The site on the non-heme iron oxygenase ferredoxin subunit from Pseudomonadota posed a mixed chemical problem. Carboxylates and backbone polar groups lay among hydrophobic side chains, largely on loops and strands, so a binder had to cover nonpolar surface while compensating for the water it displaced from polar neighbours. Variants of a 90-residue minibinder were ranked against this site, each made from the current lead and compared with it. All structures and effects on binding were computed from a predicted interface, and none was measured.

Target sequence: MCGNAGWHRAATLDQVTEDEPLALQVGERRIALFRVGEEIFATDDVCTHAFALLSDGLQEGCVIECPLHNARFEVRTGRALSSPAERDLDTFPVRVAGEAIEILLPA

Starting binder sequence: SEEKIKEEIKRIIKEIKNEGLITALRLENGKIIMSEERAKEEFSPWYRMEIERIGKGKTLDELTLEELEDLLKLLSMRKRKKELKLRKAQ

A model of the two together, with the target as the first chain:
């Protein structure tokens, strides 16, 4: 059966909570999944300021704080919210099918 | 002064360790020791790599100010995450 091109089964809903972002590696990509309410969002897991994983940081609502230099990002849009970050995170579309979380990755 | 700042940071790191929330890391005769088995359960691979790079086999006295600051940030973030998780589990 031909599914949507570029969609990957990434996780299940019970793997992502508001206080525990989920780190994923799909091929060479490090991706973070965040939960805000009933919605799931996907971004690059690597902080744009320095090599650190955002999934290791502290999530408060829609904001993720990088664990090393405290750069903050808005998880729904990837927007950098504070120094030292000067570049937004890439984001990826997410869809939920039953309990499965899928993400759309470029070719 | 830098020396006073380093001493305060070392004191705080020791206090965080003594709280017992981070079991994968311990100070043994002043040296930073990480339990590999517990670290797999408590830390991401990146987090483990950073702890090892900063302090594996060193005492706190052997760290630079920058290394002490980085270690404190990593441990404080882990502590904050564990404290938040415990509060929500009540």
């Amino acid at each position: 059966m031909c599914g949507n091109a570029g969609w990957h089964r990434a996780a299940t809903l019970d793997q992502v909570t508001e206080d525990e972002p989920l780190a994923l590696q799909v091929g060479e990509r490090r991706i973070a999944l965040f939960r805000v309410g009933e919605e799931i969002f996907a971004t690059d897991d690597v902080c744009t300021h320095a090599f650190a994983l955002l999934s290791d940081g502290l999530q408060e609502g829609c904001v993720i704080e990088c664990p090393l230099h405290n750069a903050r990002f808005e998880v729904r849009t990837g927007r950098a919210l504070s120094s030292p970050a000067e570049r937004d995170l890439d984001t990826f579309p997410v869809r939920v099918a039953g309990e499965a979380i899928e993400i759309l990755l470029p070719a | 002064s830098e020396e006073k700042i380093k001493e305060e940071i070392k004191r705080i790191i020791k206090e965080i360790k003594n709280e017992g929330l981070i079991t994968a890391l311990r100070l043994e005769n002043g040296k930073i020791i990480m339990s590999e088995e517990r670290a797999k359960e408590e830390f991401s691979p990146w987090y483990r790599m950073e702890i090892e790079r900063i302090g594996k086999g060193k005492t706190l006295d052997e760290l630079t100010l920058e290394e002490l600051e980085d270690l404190l940030k990593l441990l404080s973030m882990r502590k904050r995450k564990k404290e938040l998780k415990l509060r929500k589990a009540q």

In the starting model, binder Trp46 on helix 3 lay against target Phe51, Ala52, Leu53, Asp56 and Pro67, and binder Ser44, in a loop, hydrogen-bonded to target Asp56. Binder helix 4 supplied most other contacts, running from target Leu68 past Gly57 and Leu58 to Asp19 and Glu20.

When Met49Gln, Arg80Lys and Lys88Arg were introduced into the starting design in trial 1, predicted binding held steady. Binder position 49, on helix 3, had no persistent target contact in either form. On helix 4, Arg88 added a salt bridge to target Asp19, while position 80 lost its bridge to target Glu65, which paired with binder Lys73 instead. These exchanges may have cancelled out, and the starting design remained the current lead.

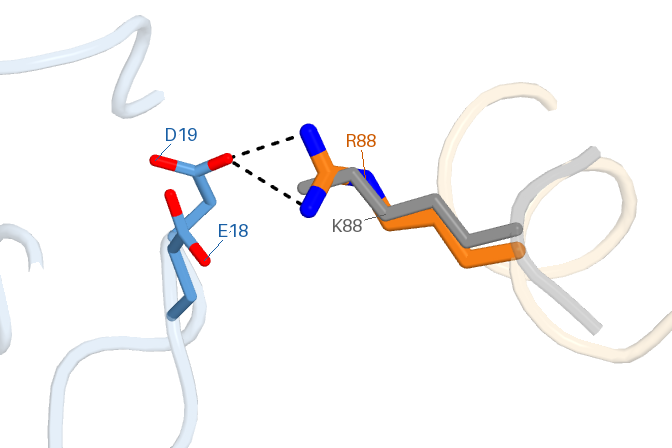
Lys88Arg near target Glu18 and Asp19, with the old side chain in gray, the new one in orange and target residues in blue. These views use one predicted model apiece and draw its polar contacts as dashes; the description keeps to bonds found in a majority of the models.

Trial 2 examined Ser44Tyr, Met77Asn and Arg80Asn, which together diminished predicted binding. Binder Ser44 and Arg80 had engaged target Asp56 and Glu65, respectively, and Met77 on helix 4 had rested against target Gly57, Leu58, Glu65 and Pro67. The variant could not be placed reliably. Short, neutral asparagine seemed a poor replacement for either a hydrophobic contact or an ion pair, but no substitution was isolated.

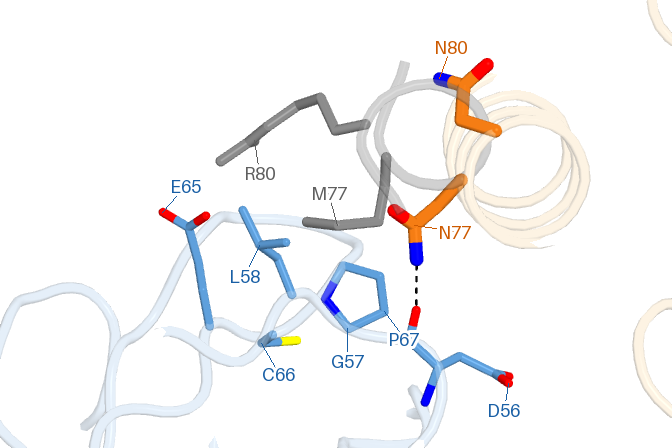
Met77Asn and Arg80Asn near target Gly57, Leu58, Glu65 and Pro67.

In trial 3, the variant carrying Met49Ile, Asp70Ser and Lys85Tyr was predicted to associate less readily than the current lead. On binder helix 4, Asp70 had touched target Leu68 and Lys85 had paired with target Glu20. No dependable binding mode emerged, so loss of the lysine's charge was only one plausible cause.

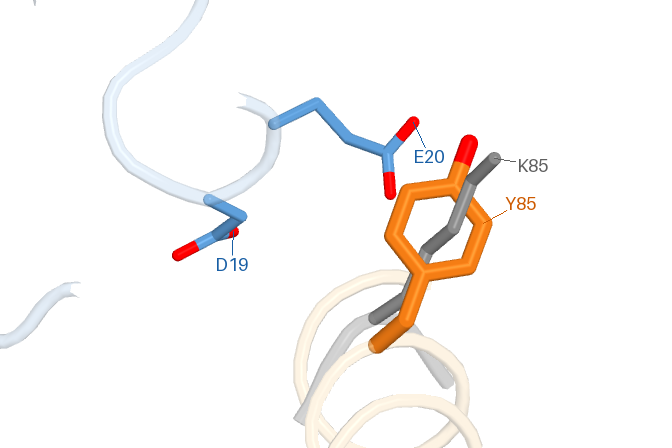
Lys85Tyr near target Asp19 and Glu20.

The verdict on Met77Tyr, in trial 4, was reduced predicted binding. The variant's position on the target was uncertain. Methionine is flexible and unbranched, and a rigid phenolic ring may have been unable to follow the surface it had occupied between target Leu58 and Pro67.

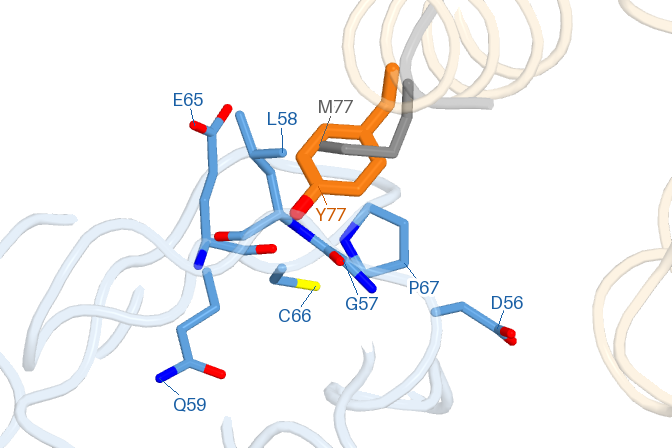
Met77Tyr, laid onto the earlier design's pose, near target Gly57, Leu58, Glu65 and Pro67.

When Met77Ala, Lys81Arg and Lys88Gly were introduced in trial 5, predicted binding declined. Binder Lys81 had hydrogen-bonded to the backbone of target Ser55, Asp56 and Gly57, and binder Lys88 had lain against target Asp19. New contacts could not be assigned with confidence. Alanine probably left the methionine's patch uncovered, and glycine may have loosened helix 4, although the effects were not separable.

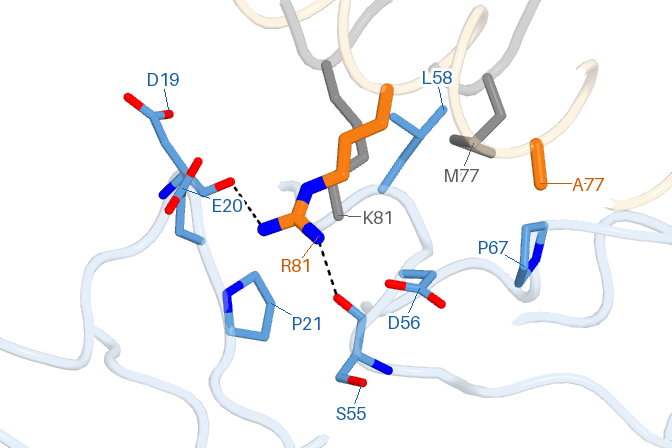
Lys81Arg and Met77Ala near target Glu20, Ser55, Asp56, Leu58 and Pro67.

Trial 6 examined Lys73Ser, which greatly enhanced predicted binding. The lysine, on binder helix 4, had only grazed target Pro67, Leu68 and His69. Serine hydrogen-bonded to the backbone of target Pro67 and Leu68 and sat against Leu68, suggesting that a hydroxyl held close to the helix suited this loop better than a long, mobile cation. Elsewhere, binder Lys88 gained a salt bridge to target Asp19, and binder Lys81 lost its bond to target Ser55. This variant became the current lead.

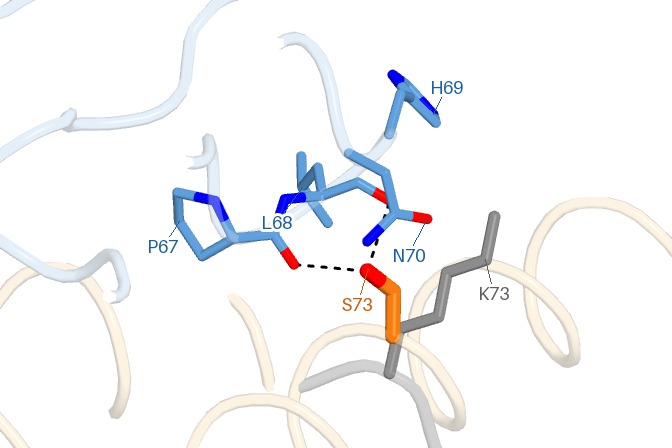
Lys73Ser near target Pro67, Leu68, His69 and Asn70.

In trial 7, the variant carrying Ser73Gly, Met77Phe and Lys81Leu was predicted to associate far less readily than the current lead. It gave no trustworthy complex. Neither the glycine nor the leucine could reproduce the side-chain hydrogen bonds that binder Ser73 and Lys81 had made to the target backbone, and position 77 again carried a ring. Any of these changes could have contributed.

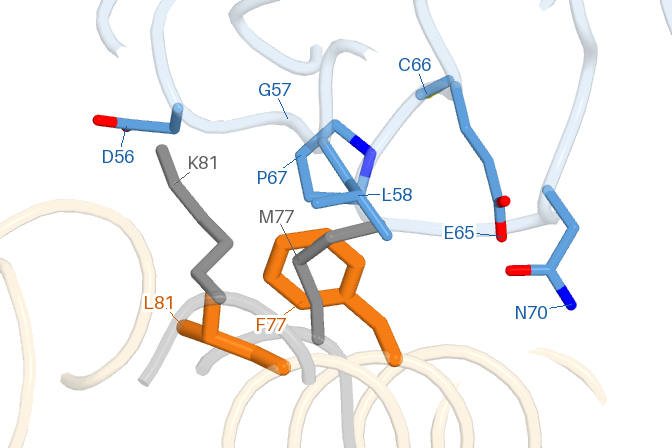
Met77Phe and Lys81Leu near target Asp56, Gly57, Leu58, Glu65 and Pro67.

For Leu74Phe, in trial 8, the computed verdict was greatly reduced binding. Both side chains at this helix 4 position lay against target Leu68, so the contacts did not explain the loss. The larger, flatter ring may have fitted the available space less well.

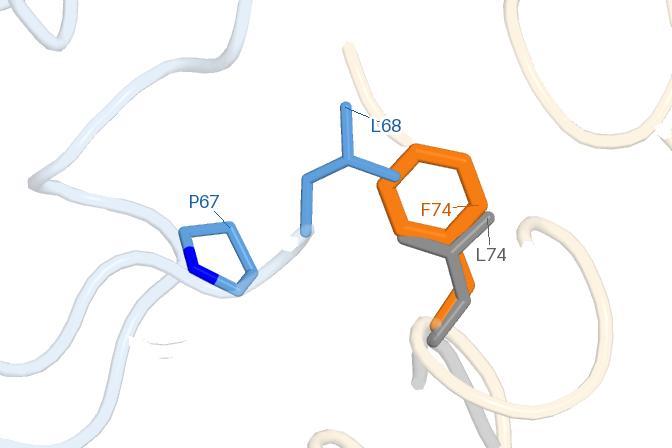
Leu74Phe near target Pro67 and Leu68.

When Tyr47Lys, Ser73Ile and Arg80Asn were introduced in trial 9, predicted binding fell sharply. Tyr47 on binder helix 3 had contacted target Asp56 and Pro67, and binder Arg80 had engaged target Leu58 and Glu65. The new arrangement was unresolved. Replacing the hydroxyl of binder Ser73 with a branched hydrocarbon beside the target backbone was a likely liability, though the other substitutions may have shared the cost.

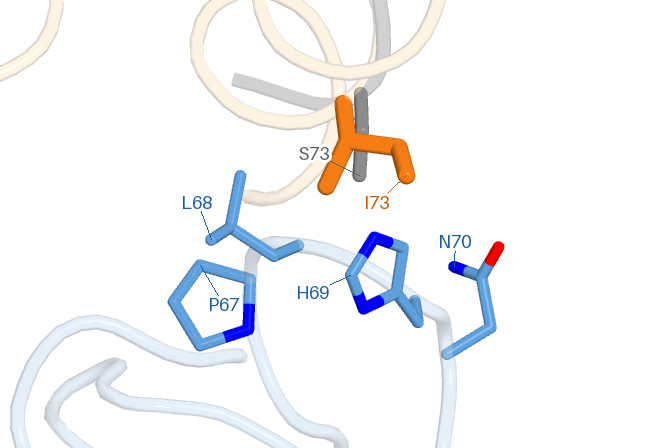
Ser73Ile, laid onto the earlier design's pose, near target Pro67, Leu68, His69 and Asn70.

Trial 10 examined Ser35Asp, Tyr47Val and Lys85Glu, which together enhanced predicted binding. Binder loop position 35 had no lasting target contact before or after, Val47 touched target Asp56 but not Pro67, and Glu85 replaced a salt bridge with a like charge beside target Glu20. Binder Lys81 regained its bond to target Ser55 but left Leu58, binder Leu84 regained contact with target Asp19, and binder Ser73 lost its bond to target Pro67. These mixed changes did not account for the gain. All three substitutions were carried forward.

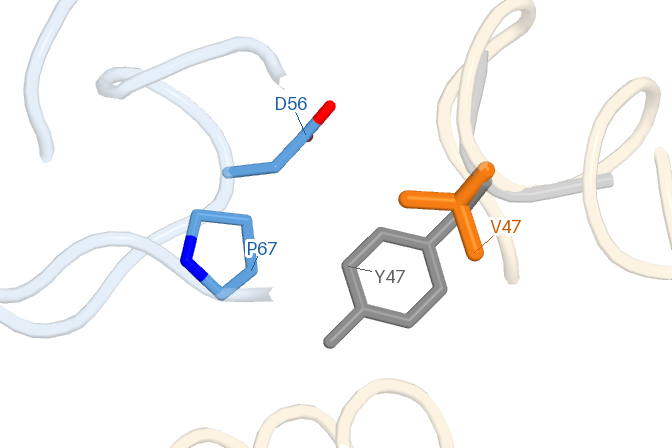
Tyr47Val near target Asp56 and Pro67.

In trial 11, the Leu84Arg variant was predicted to associate about as readily as the current lead. The leucine, on binder helix 4, had simply leaned on target Asp19. Arginine added a salt bridge to that residue, hydrogen bonds to the backbone of target Asp19 and Gln59, and contact with target Leu58. The cost of desolvating and ordering it may have offset these interactions, and the current lead was unchanged.

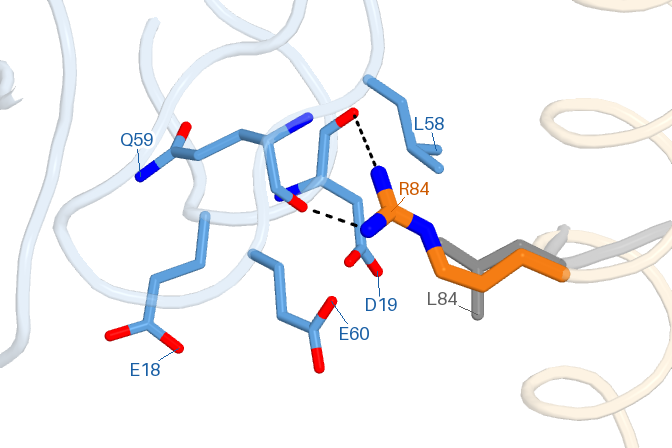
Leu84Arg near target Asp19, Leu58 and Gln59.

The verdict on Trp46Met, Leu74Val and Lys81Gln, in trial 12, was a large reduction in predicted binding. The indole of binder Trp46 had spanned the target from Phe51 and Leu53 to Pro67 and Leu68, a surface methionine was unlikely to cover. Valine also shortened the reach toward target Leu68, and glutamine removed a positive charge near target Asp56. Without a reliable structure, these explanations remained tentative.

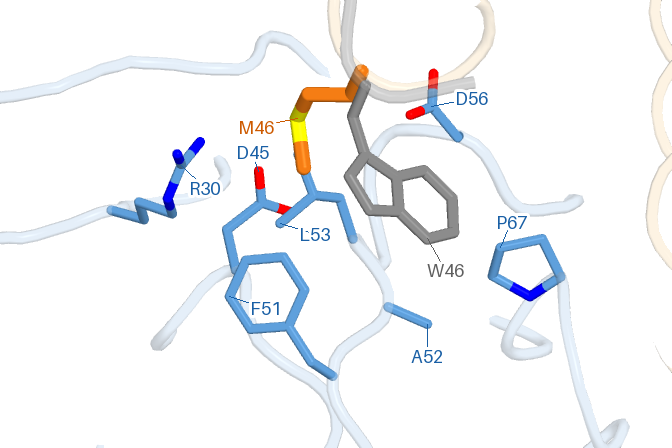
Trp46Met, laid onto the earlier design's pose, near target Phe51, Ala52, Leu53, Asp56 and Pro67.

When Arg78Gln, Leu84Arg and Glu85Lys were introduced into helix 4 in trial 13, predicted binding improved. Binder Gln78 brushed target Asp56, whereas the arginine had made no persistent contact. Binder Arg84 moved from the leucine's partner, target Asp19, to target Leu58 and the backbone of Gln59, and binder Lys85 restored the salt bridge to target Glu20. Binder Ser73 also recovered its bond to target Pro67, while binder Lys81 lost that to target Ser55. Because Leu84Arg alone had been neutral, turning repulsion into attraction at position 85 was a plausible contributor, though it was not isolated. This variant became the current lead.

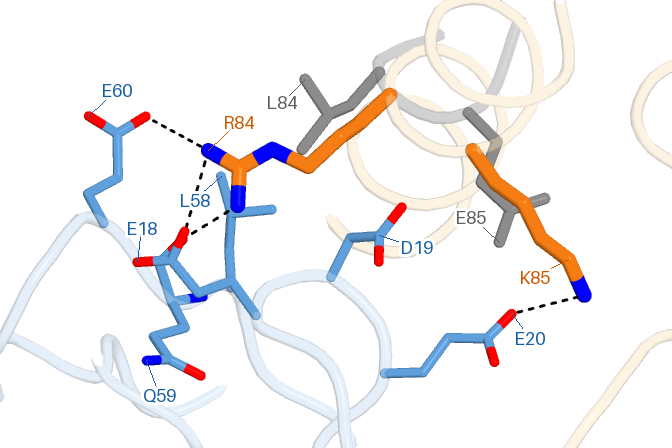
Leu84Arg and Glu85Lys near target Asp19, Glu20, Leu58 and Gln59.

Trial 14 examined Leu74Lys, which greatly diminished predicted binding. The binder no longer adopted a well-defined position on the target. A charged amine presumably made a poor partner for target Leu68, where leucine had offered a matching hydrocarbon surface.

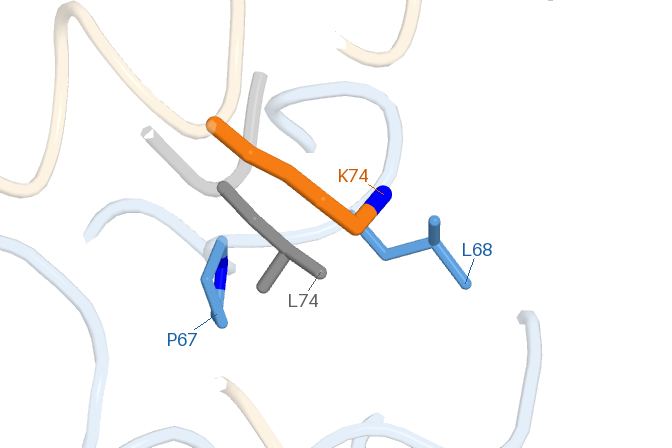
Leu74Lys near target Pro67 and Leu68.

In trial 15, the variant carrying Ser44Ala, Lys81Arg and Lys88Met was predicted to associate less readily than the current lead. Binder Ala44 lacked the serine's hydrogen bond to target Asp56 and scarcely reached it. Binder Arg81 kept the lysine's contact with target Asp56 and its bond to the Gly57 backbone, and binder Met88 settled against target Asp19, which lysine had only skimmed. The missing hydroxyl at position 44 offered the simplest explanation, although an unproven one.

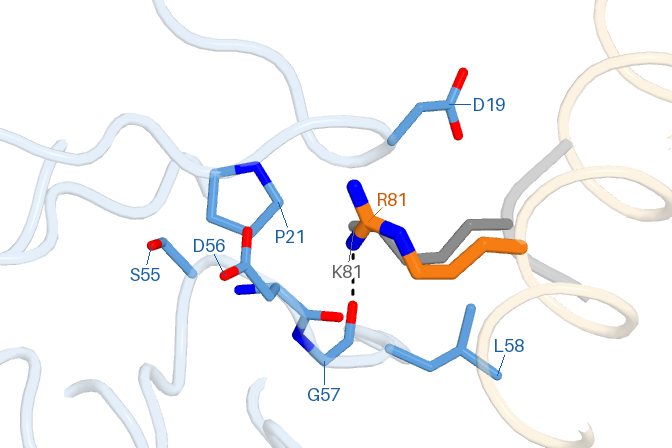
Lys81Arg near target Ser55, Asp56, Gly57 and Leu58.

For Lys81Arg alone, in trial 16, the computed verdict was essentially unchanged binding. Arginine preserved the interactions with target Asp56 and the Gly57 backbone, and added a salt bridge to target Glu20 and a bond to the Ser55 backbone without evident benefit. This suggested that the loss in trial 15 involved Ser44Ala, Lys88Met or both. The current lead was retained.

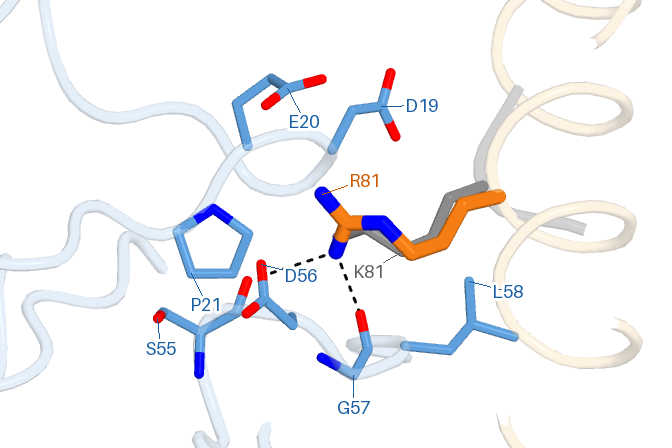
Lys81Arg near target Glu20, Ser55, Asp56 and Gly57.

The best design overall was that of trial 13, which had a confidently modelled interface and was predicted to bind far better than the start. It differed from the start by Ser35Asp, Tyr47Val, Lys73Ser, Arg78Gln and Leu84Arg.

Final binder sequence: SEEKIKEEIKRIIKEIKNEGLITALRLENGKIIMDEERAKEEFSPWVRMEIERIGKGKTLDELTLEELEDLLSLLSMQKRKKERKLRKAQ

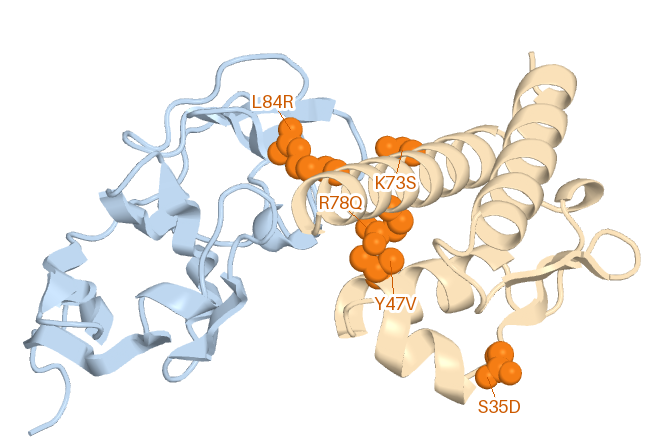
The final complex, with the target in pale blue, the binder in pale orange and side chains that differ from the start as orange spheres.

The predictions favored a binder with a closely fitted hydrophobic centre and polar groups able to reach the target backbone. The clearest preferences, each from single substitutions, were for a small hydroxyl at binder position 73 beside target Pro67 and Leu68, leucine at 74 against target Leu68, and flexible methionine at 77 between target Leu58 and Pro67. Combined substitutions gave weaker support for the broad ring of binder Trp46 and for binder Ser44 as a partner to target Asp56. Along the rest of helix 4, the favored design presented cations: Arg80 to target Glu65, lysine or equally arginine at 81 to the target Gly57 backbone, and Lys85 to target Glu20. The predictions disfavored phenylalanine or lysine at binder position 74, tyrosine at 77, and every combination that shortened Met77 or removed the Ser73 hydroxyl. Additional salt bridges from arginine at 81 or 84 did not by themselves improve predicted binding.